Tuning a minibinder against a DUF4168 protein

The surface this binder covers is mostly helical, with greasy patches bordered by charged side chains. It belongs to a DUF4168 domain-containing protein from Algibacter, and the sequence used may be just one domain. Every structure and binding outcome here is a computer prediction, not a measurement.

The target: MKHLLLTICLLLVANIGAQNLTEKQKEREKNKVKIYTPDEYDNLQIAFREGVDAMKLSEDKLEQYDAIVLKYVSKMVRLNDKDQGNSPEEVKIKFSENIDQMNAEVKEMLSPKEYVMHLENIHKIVYSVNTRLEKLVKE

The starting binder, 66 residues long: DDDDDEEVAEARARLQPLYQRLFGDDDVDDDFDDEIESFRSRLKSPAARKLYREFIREIIRSLMFF

Modelled complex:
């Protein structure tokens, strides 16, 4: 069942106007300013999901949590792209604002213990992102 | 089963516009998570709910870092 669901999810992605999305994805990749190697990116994603698993949220809470995370990740993912017109200062400010808003929203649906674990997870990522963004500013 | 296939197909059809919104240049507004939860609440079968969860997690993985 799990492999079937993953296969269906991947097919859904492939079937969503694949031709048009492929061109958009190529254009977004051209504009992406990479701050991680592929291995570093994978390791951060694994670490994030392991931290979320450790929170031991019920299925309903986990679905709510992931919806909030998705909202804010969607607002943040392109902030540093070449075609977005943000200065390094604007990227830093907008990234911080989105993290603060995400934290405020998850706080409303997490227990205090769960929220502390969320903050521990997200602060590691935020520190890493900010460190890499600062290195890009050096001339 | 035919019923499971229909529910999965319906879930796929409802997830397609979400995917295009997230990977297009469309804005994600403050009501986005409420829209997602409204969609989720209409899924009736466990198979469709699993598809939703795996889809959302894969999207987060794809979008999370700069």
């Amino acid at each position: 069942m799990k492999h079937l669901l993953l296969t269906i999810c991947l097919l859904l992605v492939a079937n969503i106007g694949a031709q048009n999305l492929t061109e958009k994805q190529k254009e977004r990749e051209k504009n992406k300013v990479k701050i991680y190697t592929p291995d570093e990116y994978d390791n951060l994603q694994i670490a994030f999901r392991e931290g979320v698993d450790a929170m031991k949220l019920s299925e309903d809470k986990l679905e709510q949590y992931d919806a909030i995370v998705l909202k804010y990740v969607s607002k943040m993912v392109r902030l540093n792209d070449k075609d977005q017109g943000n200065s390094p200062e604007e990227v830093k400010i907008k990234f911080s604002e989105n993290i603060d808003q995400m934290n405020a929203e998850v706080k409303e649906m997490l227990s205090p213990k769960e929220y502390v674990m969320h903050l521990e997870n997200i602060h590691k990522i935020v520190y890493s992102v900010n460190t890499r963004l600062e290195k890009l500013v050096k001339e | 089963d035919d019923d499971d296939d229909e529910e999965v197909a319906e879930a796929r059809a409802r997830l397609q516009p979400l995917y295009q919104r997230l990977f297009g240049d469309d804005d994600v507004d403050d009501d986005f998570d409420d829209e997602i939860e409204s969609f989720r609440s209409r899924l009736k079968s466990p198979a469709a709910r699993k598809l939703y969860r795996e889809f959302i997690r894969e999207i987060i993985r794809s979008l999370m870092f700069f």

The binder has three helices. The first lies against the target's Leu12 and Leu21, and the second against its Leu70 and Lys71. The third runs past the target's acidic Glu59, Glu63 and Asp66, ending in a short tail among hydrophobic residues. Each mutant is made from the current lead, meaning the best binder so far, and compared with it. We begin with the starting binder in that role.

Does leucine 63 to alanine make this a weaker binder in the model? Yes, it is predicted to be weaker. This position ends the third helix and rests on the target's Val77. Alanine still reaches that valine, but a methyl group covers less greasy surface than leucine, which may explain the decline. Next door, binder Met64 loses contact with target Gln45.

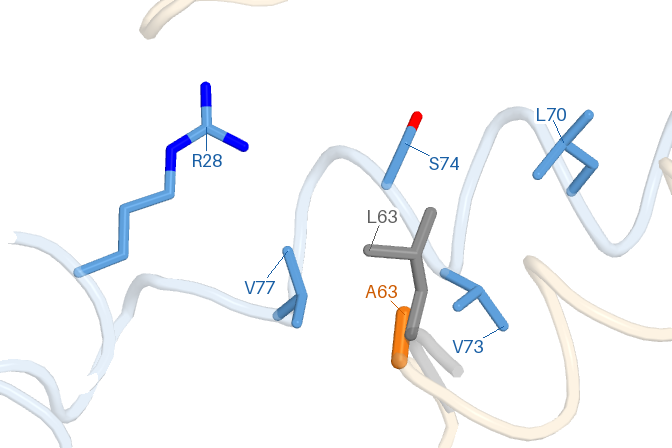
Leucine 63 to alanine near target Val73, Ser74 and Val77, with the old side chain gray, the new one orange and target residues blue. The close-ups each come from a single predicted structure, whose polar contacts are dashed; the text goes by what most predictions agree on, which may be fewer bonds.

Should I expect glutamine 20 to glutamate, aspartate 33 to phenylalanine and phenylalanine 65 to glutamine to boost binding? No, expect about the same. In the first helix, Glu20 lets go of target Leu21. In the second, Phe33 trades a salt bridge with target Lys71 for packing against Leu70 and Lys71. In the tail, Gln65 leaves target Leu44 and Ile125, making a backbone hydrogen bond with Lys32 and touching Tyr41. Gains and losses may cancel.

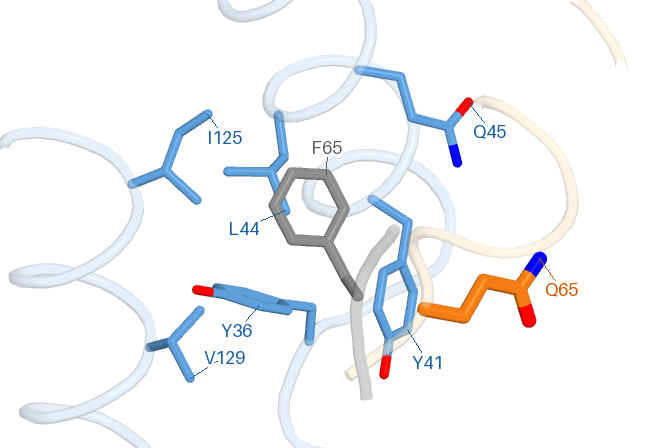
Phenylalanine 65 to glutamine, with target Tyr41, Leu44 and Ile125.

Would tyrosine 52 to phenylalanine make the binder better? Probably not; it looks far worse. Tyr52, in the third helix, only grazes target Glu63 and Ala67, and phenylalanine makes no lasting contact. Such thin contacts don't explain so large a drop. The mutation removes just a hydroxyl, so that group may help shape the binder or suit the polar surroundings.

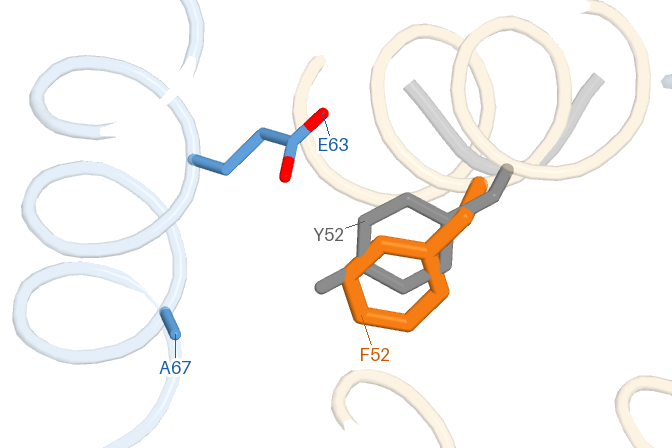
Tyrosine 52 to phenylalanine beside target Glu63 and Ala67.

Is it correct to say that isoleucine 56 to leucine outperforms the current lead? No, predicted performance is on par. From the middle of the third helix, isoleucine touches target Asp66 and Leu70, whereas leucine touches Asp66 and Ala67. The side chains are equally large and similarly greasy, so this looks like an even trade.

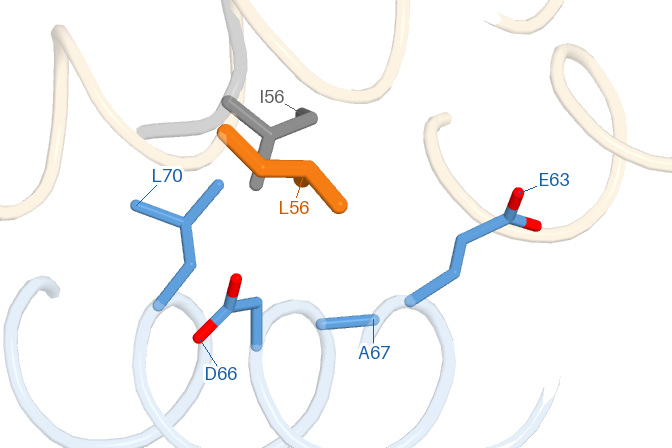
Isoleucine 56 to leucine among target Asp66, Ala67 and Leu70.

Is combining glutamine 20 to glutamate, aspartate 33 to phenylalanine and leucine 63 to alanine likely to strengthen binding? No, the prediction is neutral. Glu20 exchanges packing on target Leu21 for a hydrogen bond to the Gly17 backbone. Phe33 spreads over target Leu70, Lys71 and Ser74, while Ala63 keeps Val77 and adds a backbone hydrogen bond with Tyr41. Since the alanine hurts alone, its companions seem to compensate.

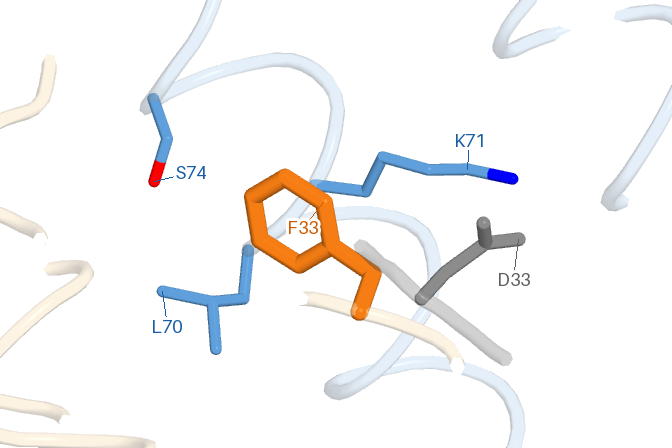
Aspartate 33 to phenylalanine by target Leu70, Lys71 and Ser74, with the old binder laid onto the new pose.

Do aspartate 33 to phenylalanine, isoleucine 56 to leucine and leucine 63 to alanine add up to a gain of affinity? Yes, predicted affinity improves, and this mutant becomes the current lead. Phe33 again covers target Leu70, Lys71 and Ser74, giving up the salt bridge and a possible repulsion from target Glu105. Leu56 now reaches target Asp66, Ala67 and Leu70 together, and Ala63 stays on Val77.

A ring can lie along a lysine's greasy stem, and with Leu56 it may enclose target Leu70 better. But Phe33 is never tested alone, and neither partner helps alone, so the credit belongs to the combination.

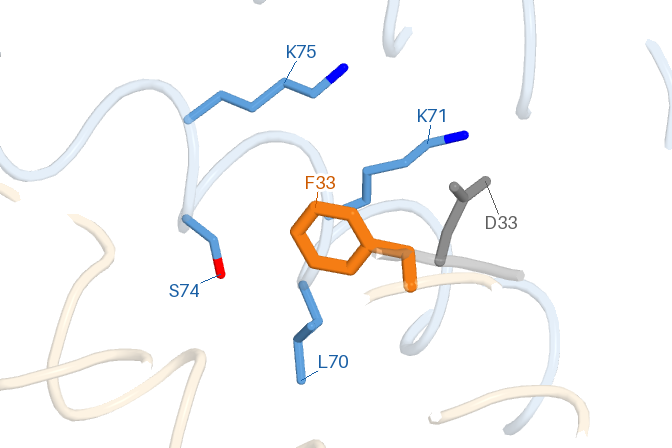
Aspartate 33 to phenylalanine against target Leu70, Lys71, Ser74 and Lys75, with the old binder superposed on the new pose.

Does proline 17 to glutamate weaken predicted binding? No, it strengthens it, and this mutant takes over as the current lead, keeping the previous three mutations. Neither residue has a lasting contact with the target. Proline lacks the backbone hydrogen that a helix uses for bonding, so replacing it plausibly steadies the first helix. Elsewhere, binder Phe23 and Met64 gain backbone hydrogen bonds with target Arg28 and Tyr41 respectively, and Leu56 reaches target Glu63.

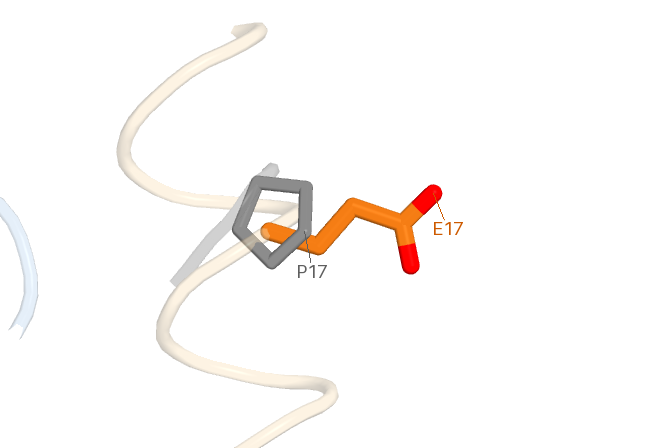
Proline 17 to glutamate, with no target residue near enough to draw.

Should I expect leucine 22 to isoleucine to boost binding? No, expect no real change. This first-helix residue hydrogen bonds to target Arg28 through its backbone, and isoleucine does the same, so the altered branching has little to disturb.

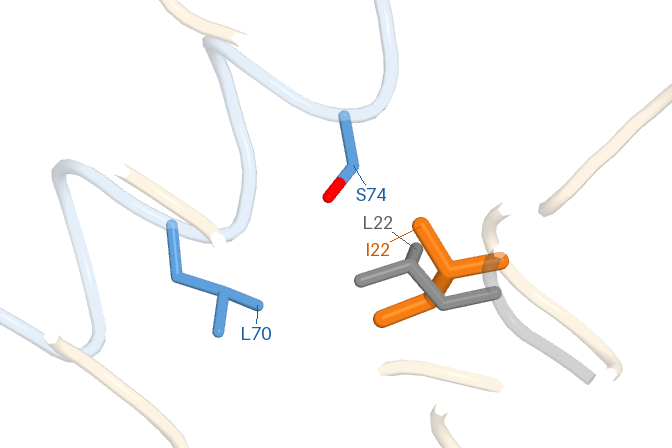
Leucine 22 to isoleucine, with target Leu70 and Ser74.

Would leucine 15 to isoleucine, leucine 22 to tyrosine and leucine 56 to isoleucine make the binder better? Probably not; it looks worse. In the first helix, Ile15 loses a faint touch on target Leu12, and Tyr22 swaps the Arg28 bond for hydrogen bonding and packing with target Ser74. Ile56 keeps target Asp66 and Leu70 but drops Glu63 and Ala67. Binder Phe23 also loses its bond to target Arg28. Any of these could contribute.

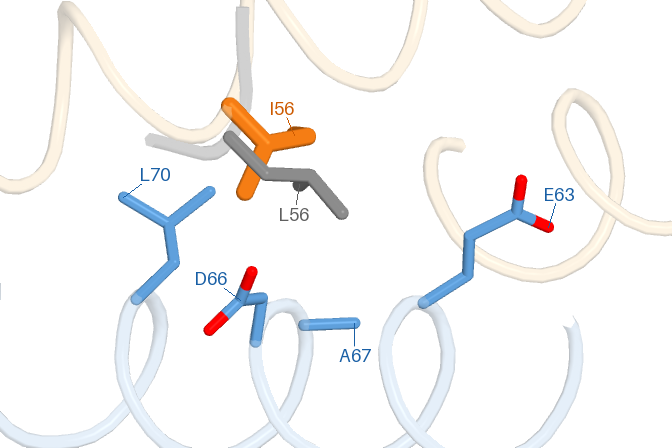
Leucine 56 to isoleucine near target Glu63, Asp66, Ala67 and Leu70.

Is it correct to say that glutamine 16 to alanine, glutamine 20 to glutamate and glutamate 58 to asparagine together beat the current lead? No, they are predicted to match it. Ala16, in the first helix, loses a hydrogen bond to the target's Leu11 backbone and shifts from Leu12 to Leu10. Glu20 leaves target Leu21, and Asn58, in the third helix, leaves target Cys9. These contacts near the start of the target chain appear to carry little weight.

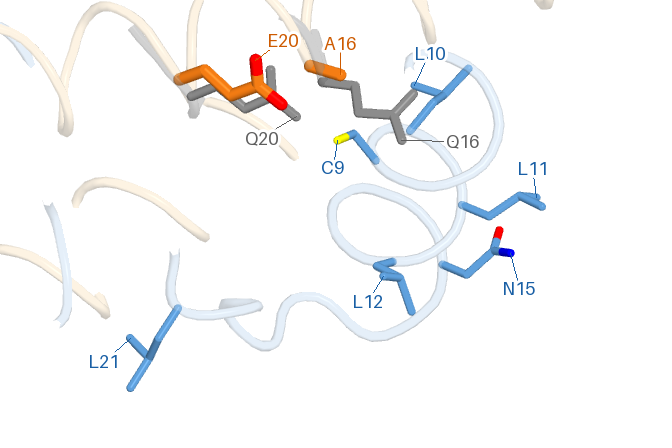
Glutamine 20 to glutamate and glutamine 16 to alanine, with target Leu10, Leu11, Leu12 and Leu21.

Is leucine 56 to phenylalanine likely to strengthen binding? No, the model expects it to weaken. The ring keeps target Ala67 and Leu70 but loses Glu63 and Asp66, and binder Tyr52 also comes off Glu63. The site seems to suit a flexible aliphatic side chain better than a broad, rigid ring.

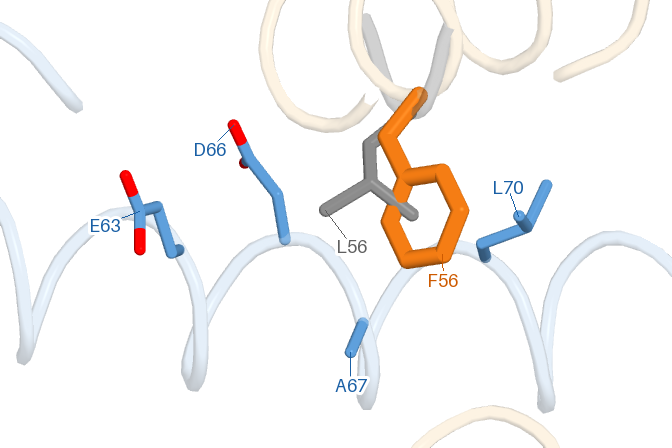
Leucine 56 to phenylalanine facing target Glu63, Asp66, Ala67 and Leu70.

Do glutamine 16 to alanine, glutamine 20 to aspartate and methionine 64 to phenylalanine bring a gain of affinity? No, predicted affinity is about unchanged. Ala16 keeps target Leu12 without the hydrogen bond to Leu11, and Asp20 only brushes Leu21. In the tail, Phe64 retains target Phe48 and exchanges Val73 and the Tyr41 backbone bond for Gln45 and Ile125. This hydrophobic site apparently has room for a ring.

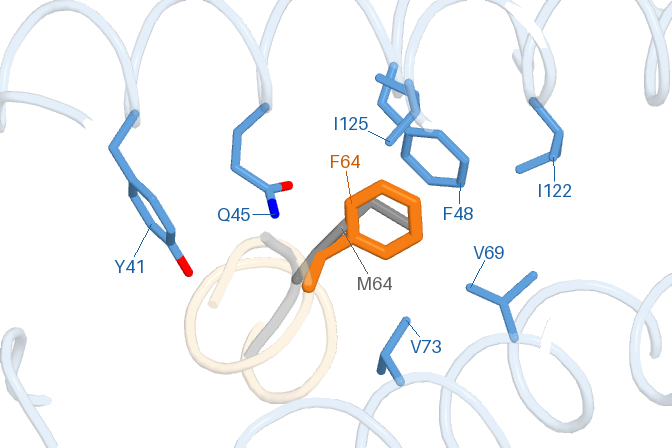
Methionine 64 to phenylalanine among target Gln45, Phe48, Val73 and Ile125.

Does tyrosine 52 to glutamine make this a weaker binder in the model? Yes, it is predicted to be far weaker. In the current lead, Tyr52 rests against target Glu63. Glutamine hardly reaches it, and binder Leu56 loses both target Glu63 and Ala67. A polar group alone is evidently not enough, perhaps because the ring helps position its neighbors.

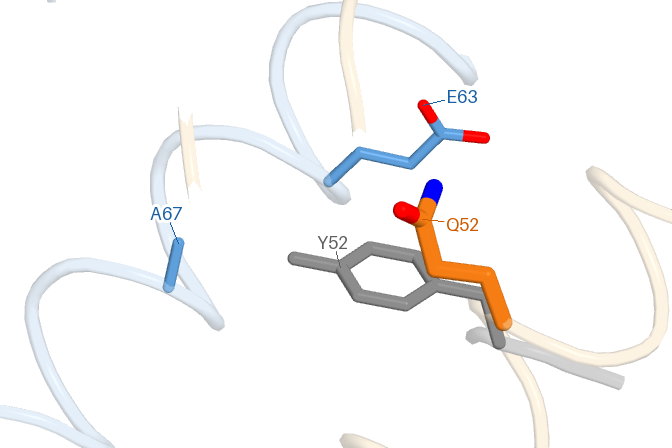
Tyrosine 52 to glutamine beside target Glu63 and Ala67.

Should I expect arginine 49 to lysine to boost binding? No, expect much the same. Early in the third helix, Arg49 forms salt bridges in the starting binder but only skims target Glu63 in the current lead. Lysine keeps the charge and makes no lasting contact, so little is given up.

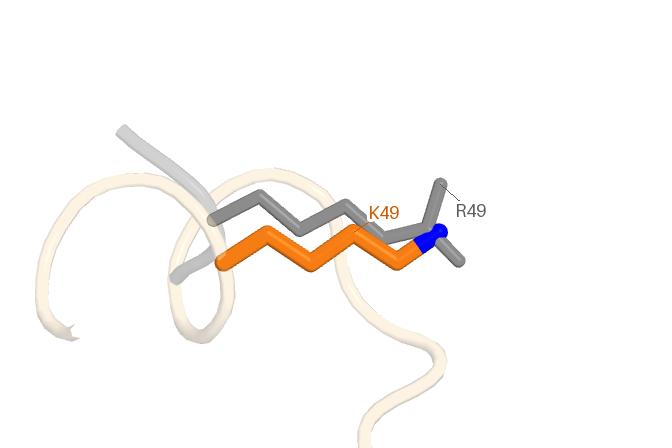
Arginine 49 to lysine, with no target residue close enough to show.

Would glutamate 58 to lysine make the binder better? Probably not; it looks unchanged. Packing on target Cys9 gives way to a hydrogen bond with the target's Ala14 backbone. Neither side chain forms a salt bridge, which may be why reversing the charge matters so little.

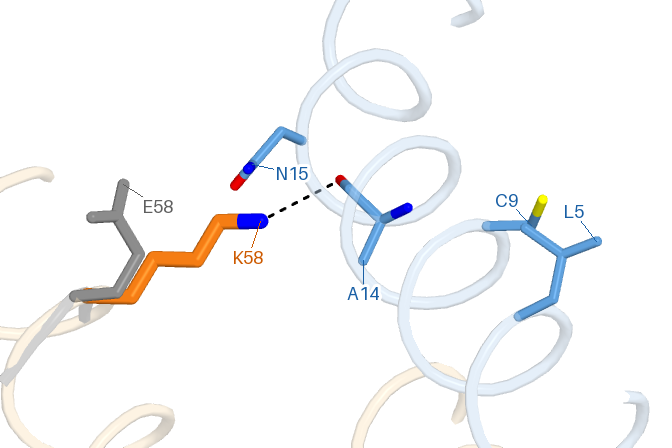
Glutamate 58 to lysine near target Cys9 and Ala14.

Is it correct to say that tyrosine 19 to histidine outperforms the current lead? No, the two are predicted to be level. This first-helix tyrosine makes only glancing contact with target Gln25, and the smaller histidine makes no lasting contact. There seems to be little here to lose.

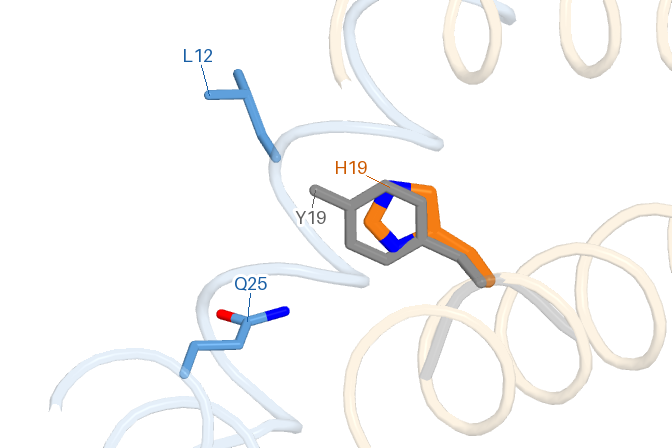
Tyrosine 19 to histidine, with target Leu12 and Gln25.

Is tyrosine 52 to phenylalanine likely to strengthen binding now that the current lead has changed? No, it probably weakens it again. Phenylalanine loses the contact with target Glu63. Taken with the glutamine mutant, this suggests that both ring and hydroxyl matter, although no hydrogen bond from that hydroxyl to the target appears.

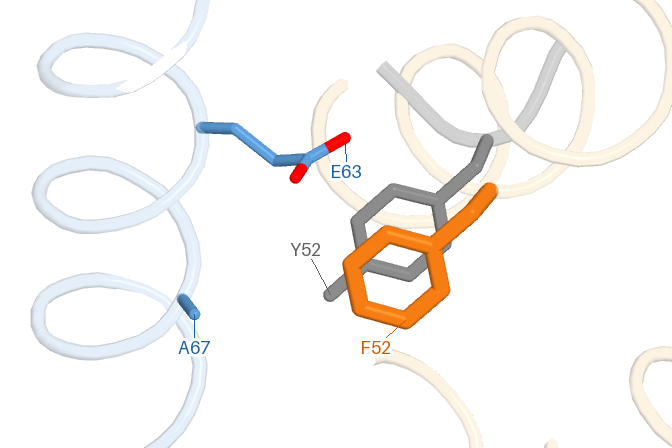
Tyrosine 52 to phenylalanine next to target Glu63 and Ala67.

Do aspartate 25 to tryptophan, arginine 53 to tyrosine and glutamate 54 to methionine give a gain of affinity? No, predicted affinity falls sharply. Trp25, in a loop, moves from the fringe of target Lys24 and Arg28 onto Ser74, Val77 and Arg78. In the third helix, Met54 adds target Cys9 to its contact with Leu5. Tyr53 hydrogen bonds to target Glu63 but forfeits arginine's salt bridges with Glu59 and Glu63, while binder Tyr52 and Leu56 slip off Glu63. Losing a positive charge at this acidic patch is a plausible cause, though it isn't isolated.

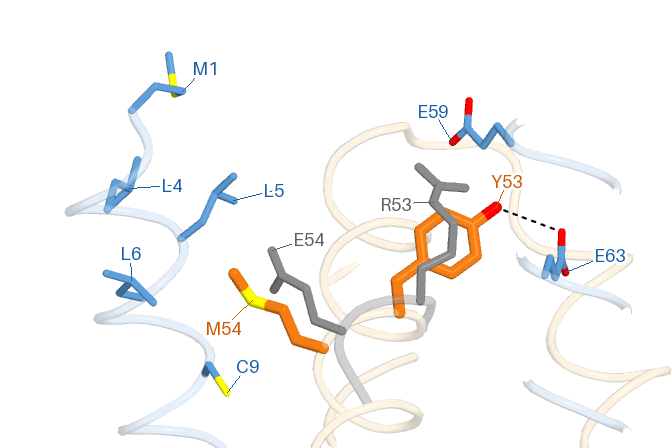
Arginine 53 to tyrosine and glutamate 54 to methionine, with target Leu5, Cys9, Glu59 and Glu63.

Do glutamine 20 to methionine, isoleucine 60 to asparagine and phenylalanine 65 to tyrosine make this a weaker binder in the model? Yes, it is predicted to be much weaker, and the pose shifts. Met20 keeps target Leu21 and adds Gly17. Asn60, in the third helix, hydrogen bonds to the backbone of target Asp66 and Leu70 but abandons packing on Phe48 and Val69. Tyr65 keeps only target Tyr41, losing Tyr36, Leu44, Gln45 and Ile125. Polar groups probably sit poorly on this greasy surface, but no single mutation can be blamed, and an earlier mutant containing Gln65 holds level.

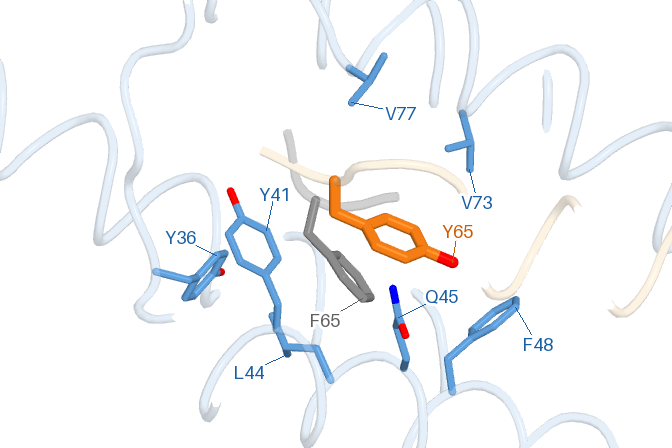
Phenylalanine 65 to tyrosine among target Tyr36, Tyr41, Leu44 and Gln45.

The best design overall carries proline 17 to glutamate, aspartate 33 to phenylalanine, isoleucine 56 to leucine and leucine 63 to alanine. It is predicted to bind far better than the start, with a confidently modelled interface.

Its sequence: DDDDDEEVAEARARLQELYQRLFGDDDVDDDFFDEIESFRSRLKSPAARKLYREFLREIIRSAMFF

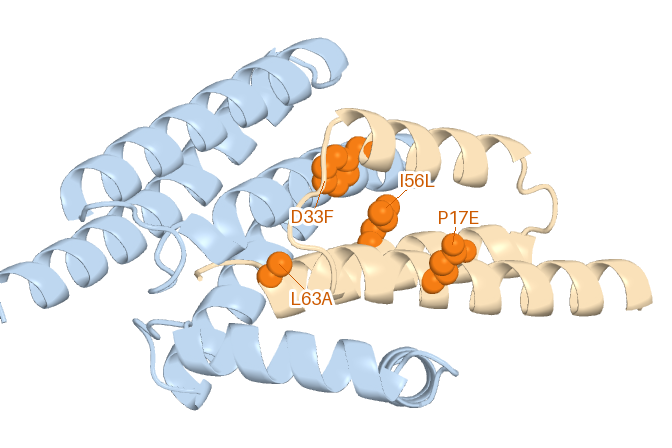
The final complex, with the target pale blue, the binder pale orange and the mutated side chains as orange spheres.

So what does this target want? The predictions favor hydrophobic cover around its Leu70, supplied by binder Phe33, Leu56, Ile59 and Ile60. Binder Ala63 works in that company, though not alone. The tail's Met64, Phe65 and Phe66 reach further greasy surface, including target Phe48, Ile125 and Phe95, although the need for each is not established.

At the target's acidic patch, the predictions favor tyrosine at binder position 52, the clearest single requirement. The best design also keeps Arg40, Arg53 and Arg57 there for salt bridges. In the first helix, glutamate is preferred to proline at 17, while binder positions 16, 19 and 20 tolerate change, as do 49 and 58 in the third.

The predictions argue against replacing binder Tyr52 or putting phenylalanine at 56. More tentatively, since the evidence comes from combined mutations, they discourage removing the charge at 53 or making 60 polar.